# An antibody Fv against a Haloarcula HTH domain

A glutamate on a β-strand, flanked by acidic loops, marked the site on this Haloarcula HTH domain-containing protein where an antibody Fv was modelled.

Target: MTEDRDSEGGRPREYDENDVLMALRDLDDGSGVRTGEVAERVGCSTRTALRRLSSLEEDGEVESVKVTERMKLWSVIGE

Starting Fv: VH: QVQLVQSGAEVKKPGSSVKVSCKASGYTFTNYAMHWVRQAPGQGLEWIGYIWLSSGKTEYNQKFKDKATITADESTNTAYMELSSLRSEDTAVYYCARGKIFLDYWGQGTLVTVSS VL: DIQMTQSPSTLSASVGDRVTITCSASSSVKFVHWYQQKPGKAPKLLIYTTSNLQSGVPARFSGSGSGTEFTLTISSLQPDDFATYYCHQNKNYRATFGQGTKVEVK

Structure prediction before any mutation:
Amino acid sequence: MTEDRDSEGGRPREYDENDVLMALRDLDDGSGVRTGEVAERVGCSTRTALRRLSSLEEDGEVESVKVTERMKLWSVIGE
Amino acid sequence: QVQLVQSGAEVKKPGSSVKVSCKASGYTFTNYAMHWVRQAPGQGLEWIGYIWLSSGKTEYNQKFKDKATITADESTNTAYMELSSLRSEDTAVYYCARGKIFLDYWGQGTLVTVSS
Amino acid sequence: DIQMTQSPSTLSASVGDRVTITCSASSSVKFVHWYQQKPGKAPKLLIYTTSNLQSGVPARFSGSGSGTEFTLTISSLQPDDFATYYCHQNKNYRATFGQGTKVEVK
Repeated sequence: MTEDRDSEGGRPREYDENDVLMALRDLDDGSGVRTGEVAERVGCSTRTALRRLSSLEEDGEVESVKVTERMKLWSVIGE
Repeated sequence: QVQLVQSGAEVKKPGSSVKVSCKASGYTFTNYAMHWVRQAPGQGLEWIGYIWLSSGKTEYNQKFKDKATITADESTNTAYMELSSLRSEDTAVYYCARGKIFLDYWGQGTLVTVSS
Repeated sequence: DIQMTQSPSTLSASVGDRVTITCSASSSVKFVHWYQQKPGKAPKLLIYTTSNLQSGVPARFSGSGSGTEFTLTISSLQPDDFATYYCHQNKNYRATFGQGTKVEVK
């Protein structure tokens, strides 16, 4: 169920980041996960997935390795 | 700078056990898995298992499931591997190696010699 | 578990030779990683994710492949390259290595 914004002008939901994190956890099999794979699983654009993954990395929940100028591989920081 | 420093060489009798340590520094210990890899004299690399440092989750090569026990102490940034019921065929160099997707830093190796 | 089979097991070569080592996986893998090991030393990461050179690795090394077939190439062998090379995969966090390829002086 989508959430209403309150009368004071709500914030974007945290659900998009949590959806991205859950998708990465499901996809992460030790080989490395491309941003596009996360985007496809979530049903969002690659740019949106990259933005969310970068935020999660800044927060210490995921990590990346840069493979090329255009490609990163993502993994969940261990649980 | 990332370093993995292992405990010194061991000489053991058959039937005994040994515990090898691997002290990590230069990175956030809990962000990586620690793998253990053995190399018998003149042989290739053989994966033993790993521990995921934040959760304590372990996975083992089936060959070593009843031989090796991998643990870690987060407070000292140290991973351990204990080998039980040692036999002469357990003589090898044992490496710890840090990684997620690939193993980018390796310890110097610990020679364990089992002889009667 | 996925078996990695390297070919050849031993390769005799001269300085300046082009050297190619292959690694075959028993089922499809996304990436293969390569390590160099010299006698008495720990392995050193050489190439990660099939084709990317680790920092400090000379440009004469290259990697390629997909699916079940992967290669490591040294375009012009140098004296420092006589060593044993291992391929590695990590699918399902269950690492396996090839048996190794020793590159030795002809």

Structures were computed, and each edit's effect was inferred from the predicted interface rather than measured. Each mutant was made from, and compared with, the best design so far, the template. Numbering runs sequentially along each chain, without an antibody scheme. Residues labelled heavy-chain or light-chain, and all edits, belong to the Fv; the residues they contact are the target's.

## The D28–G32 loop and the E63 strand

The first mutant was light-chain N52L/Y93E. N52 had rested on V67, while Y93 hydrogen-bonded to D28 and lay along D28–G30. Predicted affinity was lower. L52 still met V67, but E93 held only D29, and a carboxylate probably sat poorly beside two aspartates.

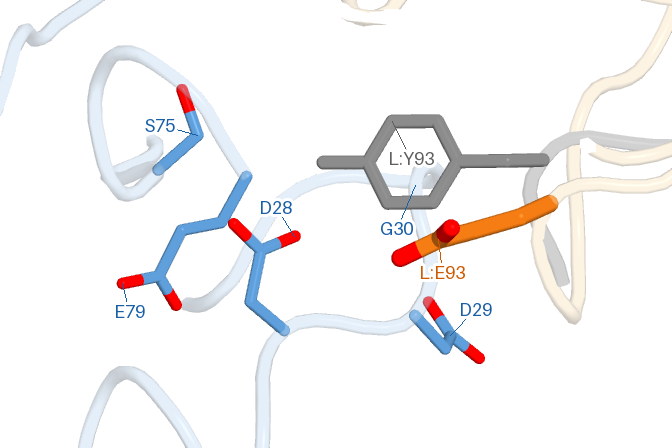
Light-chain Y93E near target D28–G30, with the old side chain gray, the new one orange and target residues blue. These views use one predicted model apiece and draw its polar contacts as dashes; some don't hold up in repeat predictions, and the text doesn't count them.

Next came heavy-chain G99R with light-chain N92G. G99 had no steady contact, and N92 made a backbone hydrogen bond with D29. The pair was predicted to stabilize the complex and became the template. R99 took over the E63 salt bridge from heavy-chain K100 and hydrogen-bonded to S75 and the G30 backbone, while heavy-chain I101 shifted onto E63–V65. G92 kept the backbone bond. An arginine tying loop to strand seemed the likelier cause, though neither edit was tested alone.

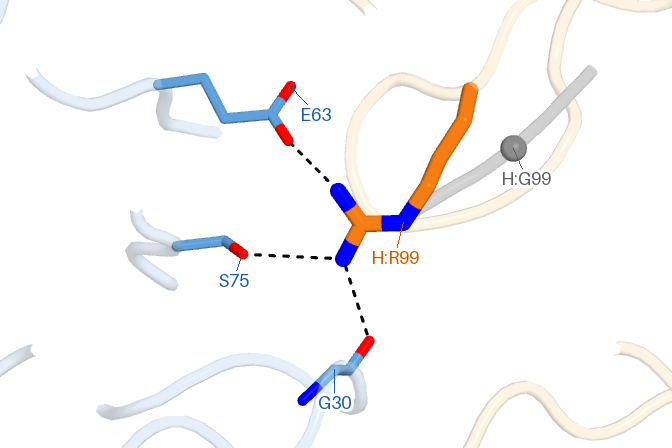
Heavy-chain G99R with target G30, E63 and S75.

Heavy-chain F102Y was combined with light-chain K30H/K91Y. F102 had packed against V65 and K91 grazed D29 and S31; K30 lay on S31, bonded to the G32 backbone and formed a salt bridge with E37. Predicted binding was greatly reduced. The tyrosines met V65 and D29, but H30 only brushed S31, and heavy-chain R99 lost G30 and E63. Losing both salt bridges probably mattered.

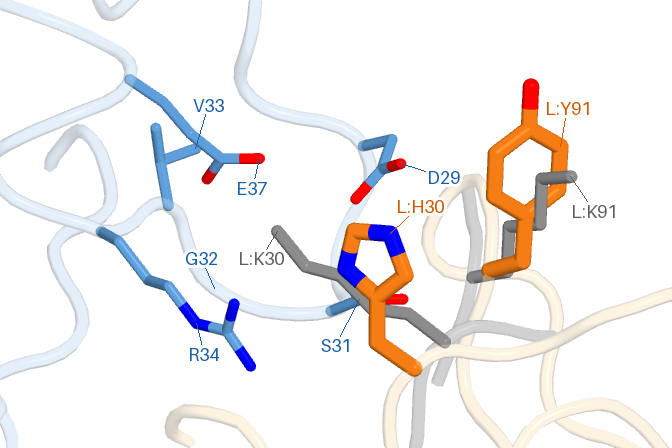
Light-chain K30H/K91Y with target D29, S31–R34 and E37.

Heavy-chain R99K with light-chain K30L changed the partners of E63 and E37. This mutant was predicted to bind far worse. L30 retained only S31, and K99 hardly reached G30. Charge alone seemed insufficient at heavy-chain 99, perhaps because lysine lacks arginine's spread of hydrogen-bond donors.

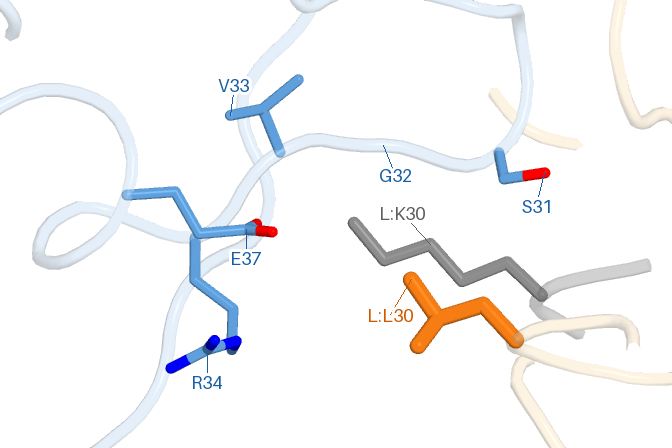
Light-chain K30L with target S31–R34 and E37.

## The strand face and its edges

Heavy-chain S55K/I101V and light-chain F31I replaced a serine touching E79, an isoleucine spanning E63–V65 and L73–S75, and a phenylalanine on S31 and L73. The combination was predicted to be very harmful. No reliable pose emerged, so smaller side chains covering L73 less well remained only a possible explanation.

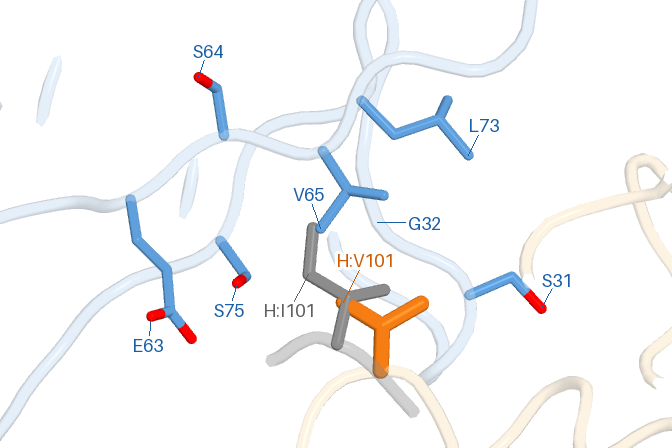
Heavy-chain I101V with target E63–V65, L73 and S75.

Heavy-chain R99N came with light-chain N90F/Y93H. R99 had linked G30, E63 and S75, N90 skimmed D29–S31, and Y93 now hydrogen-bonded to both D28 and S75. Predicted affinity fell sharply. The Fv could not be placed confidently, which left no contacts to interpret, although both partners of S75 had been replaced.

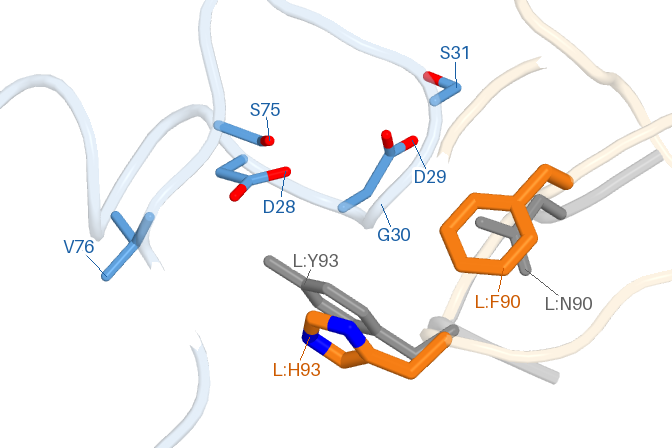
Light-chain Y93H/N90F with target D28–S31, S75 and V76.

Heavy-chain I101S/F102E and light-chain Y48S altered the residues lying across the strands, on V65 and on V67, respectively. They were predicted to destabilize the complex severely. Again the pose was uncertain; polar replacements presumably made poor partners for these valines and L73.

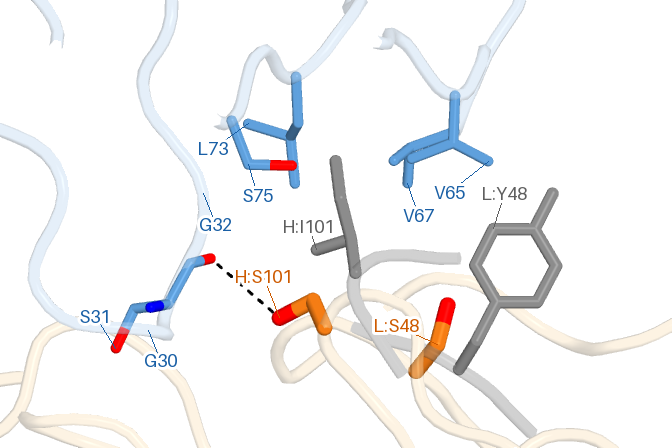
Heavy-chain I101S and light-chain Y48S with target V65, V67, L73 and S75.

## The light-chain loops and their heavy-chain neighbours

In heavy-chain K100N with light-chain N90Y/Y93S, K100 and N90 had made only glancing contacts, whereas Y93 held D28 and S75. The mutant was predicted to bind worse. N100 stayed marginal and Y90 packed against G30, but S93, apparently too short for the tyrosine's hydrogen bonds, only grazed D29.

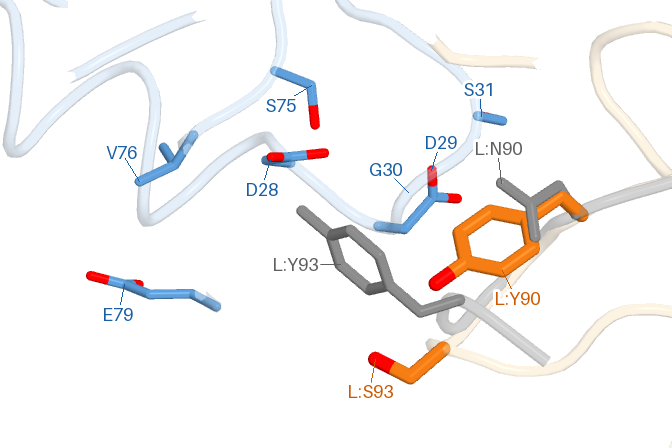
Light-chain Y93S/N90Y with target D28–S31 and S75.

Heavy-chain R99N with light-chain K30N replaced the residues paired with E63 and E37. Predicted binding was reduced. N99 found no steady partner and N30 scarcely touched S31 and G32. Heavy-chain Y32 gained a hydrogen bond to E63, apparently too little to offset the lost salt bridges.

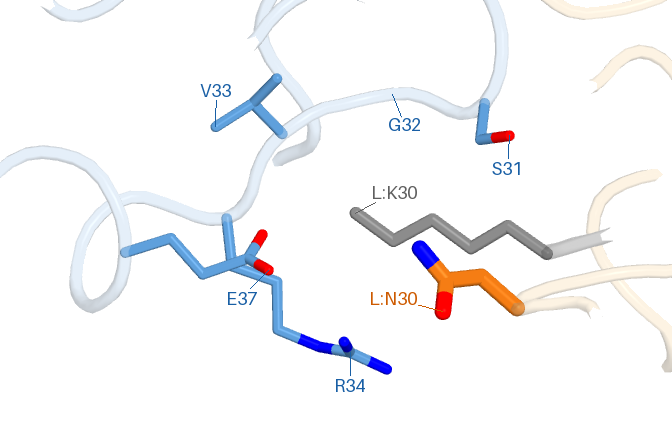
Light-chain K30N with target S31–R34 and E37.

Heavy-chain S55L and light-chain Y48L/Y93A changed the contacts with E79, V67 and the D28/S75 pair, respectively. Predicted affinity dropped. L55 moved to G78 and L48 kept V67, but A93 had no lasting contact, and heavy-chain R99 let go of S75. The missing tyrosine may have loosened that whole corner.

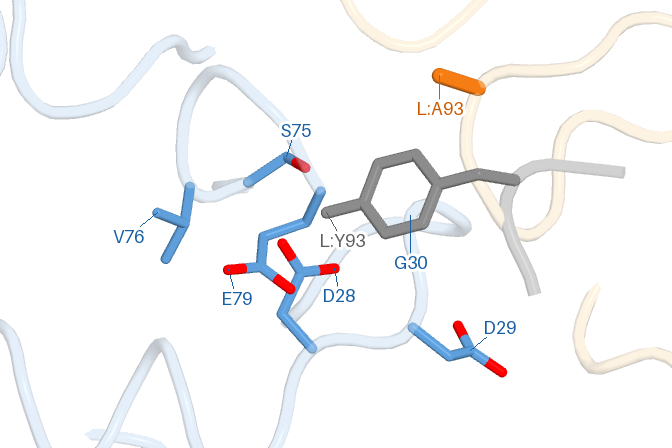
Light-chain Y93A with target D28–G30 and S75.

Heavy-chain W52V accompanied light-chain K30N. W52 had covered I77 and G78, and K30 had reached E37. The edits were predicted to be harmful. V52 touched only G78, N30 hydrogen-bonded to S31 instead, and heavy-chain R99 lost G30 and E63, suggesting that changes at the edges could unsettle the centre.

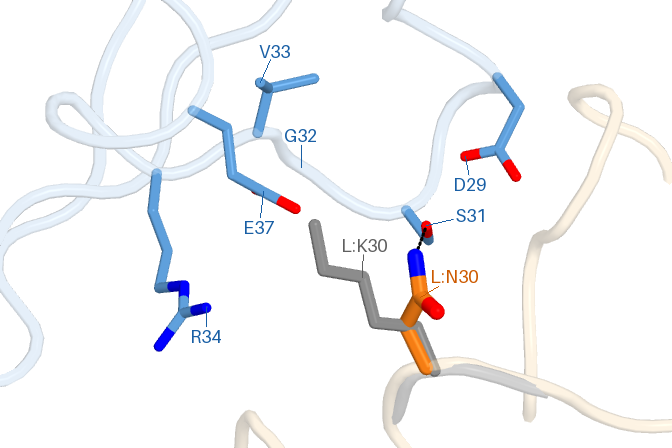
Light-chain K30N with target D29, S31–R34 and E37.

Light-chain F31I/Y93F changed the ring on S31 and L73 and the ring bonded to D28 and S75. Predicted binding was much reduced. I31 lost L73, while F93 still lay along D28–G30 but, lacking a hydroxyl, made neither side-chain hydrogen bond. Either loss could have been responsible.

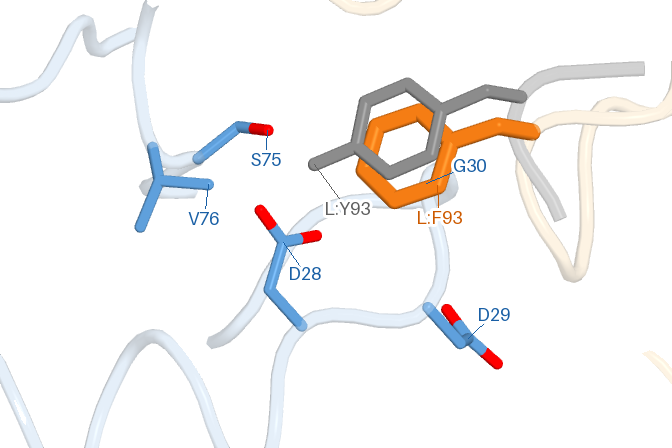
Light-chain Y93F with target D28–G30 and S75.

## Around I77 and the C-terminal tail

Heavy-chain N31I with light-chain N52R replaced asparagines resting on I77 and V67. Predicted binding was essentially unchanged. Both new residues kept the same partners, suggesting tolerant positions, unless opposite effects cancelled.

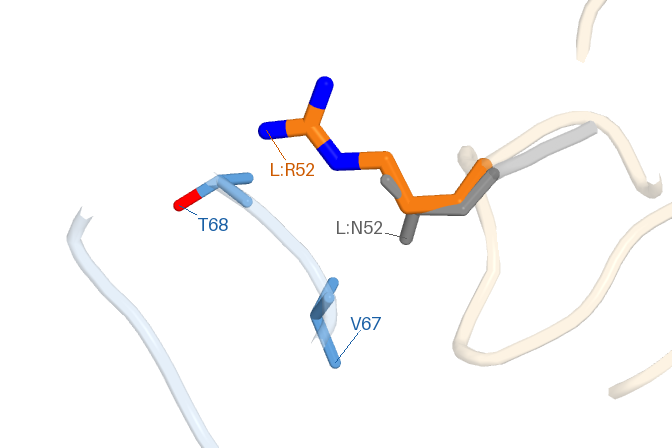
Light-chain N52R with target V67 and T68.

Heavy-chain W52Q was paired with the light-chain reversion G92N. W52 had lain over I77 and G78, and G92 had bonded to the D29 backbone. This was predicted to destabilize the complex. N92 preserved that bond, but Q52 kept only I77, and heavy-chain K57 lost its packing on E79. As with valine, a smaller side chain seemed unable to cover the tail.

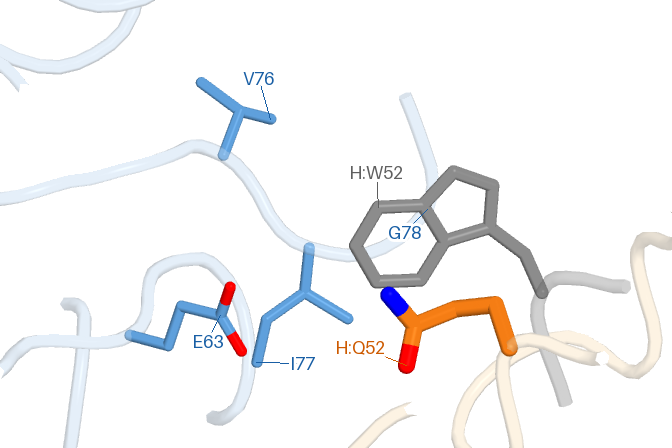
Heavy-chain W52Q with target E63 and V76–G78.

Heavy-chain N31R/Y32L/S55T changed residues touching I77, E63 and E79, respectively. Predicted affinity was higher, and this mutant became the template. R31 packed against G60 and hydrogen-bonded to the backbones of E57 and E58; L32 stayed on E63 and T55 met G78. Arginine suits the exposed carbonyls at a helix end, a plausible source of the gain, but the three edits were not separated.

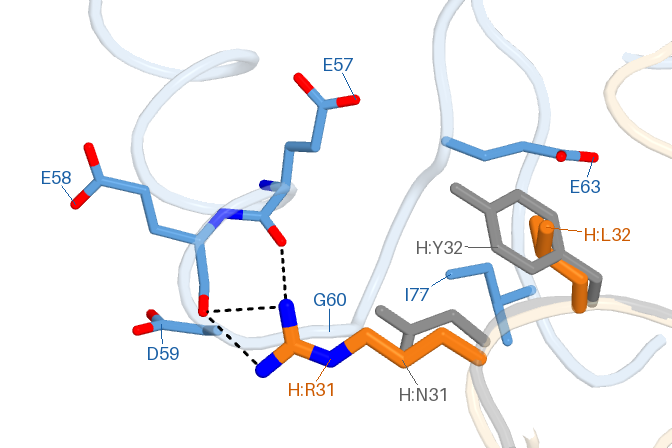
Heavy-chain N31R/Y32L with target E57–G60, E63 and I77.

In heavy-chain K57R/I101L, K57 had packed on E79 and bonded to its backbone, while I101 spanned both strands. Despite the conservative chemistry, the mutant was predicted to bind worse. R57 had no steady contact, L101 retained just V65 and L73, and heavy-chain R99 lost S75. Side-chain shape probably mattered here.

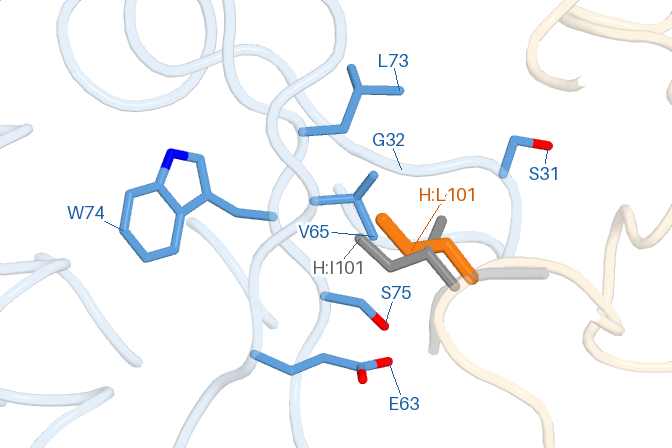
Heavy-chain I101L with target E63, V65 and L73–S75.

## What the target wants

The best design carried heavy-chain N31R/Y32L/S55T/G99R and light-chain N92G. It was predicted to bind far better than the start, with moderate confidence in its interface.

Final Fv: VH: QVQLVQSGAEVKKPGSSVKVSCKASGYTFTRLAMHWVRQAPGQGLEWIGYIWLSTGKTEYNQKFKDKATITADESTNTAYMELSSLRSEDTAVYYCARRKIFLDYWGQGTLVTVSS VL: DIQMTQSPSTLSASVGDRVTITCSASSSVKFVHWYQQKPGKAPKLLIYTTSNLQSGVPARFSGSGSGTEFTLTISSLQPDDFATYYCHQNKGYRATFGQGTKVEVK

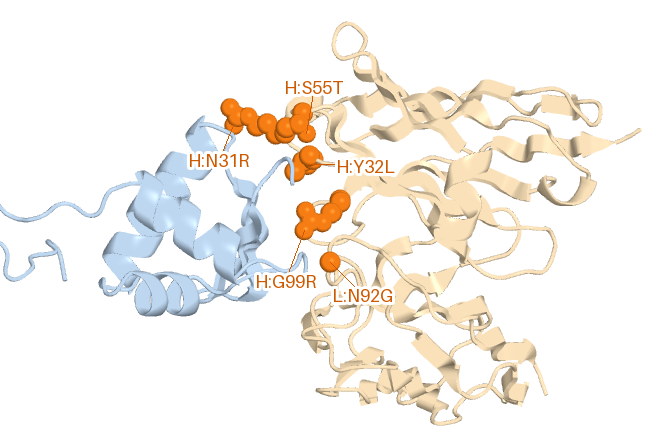
The final complex, with the target pale blue, the Fv pale orange and side chains that differ from the start as orange spheres.

Every mutant combined edits, so individual preferences remain inferences. The predictions favored long basic side chains facing this acidic site: heavy-chain R99 for E63, G30 and S75, light-chain K30 for E37, heavy-chain R31 for the helix end, and heavy-chain K57 for E79. They favored hydrophobic cover of V65 and L73 by heavy-chain I101 and F102 and light-chain F31, the broad heavy-chain W52 ring over I77 and G78, and light-chain Y93 with its hydroxyl for D28 and S75.

They argued against placing acids beside D28 and D29, putting polar residues over the hydrophobic strand face, and shortening the salt-bridge partners. Even look-alike swaps at the central positions appeared only in mutants with lower predicted affinity.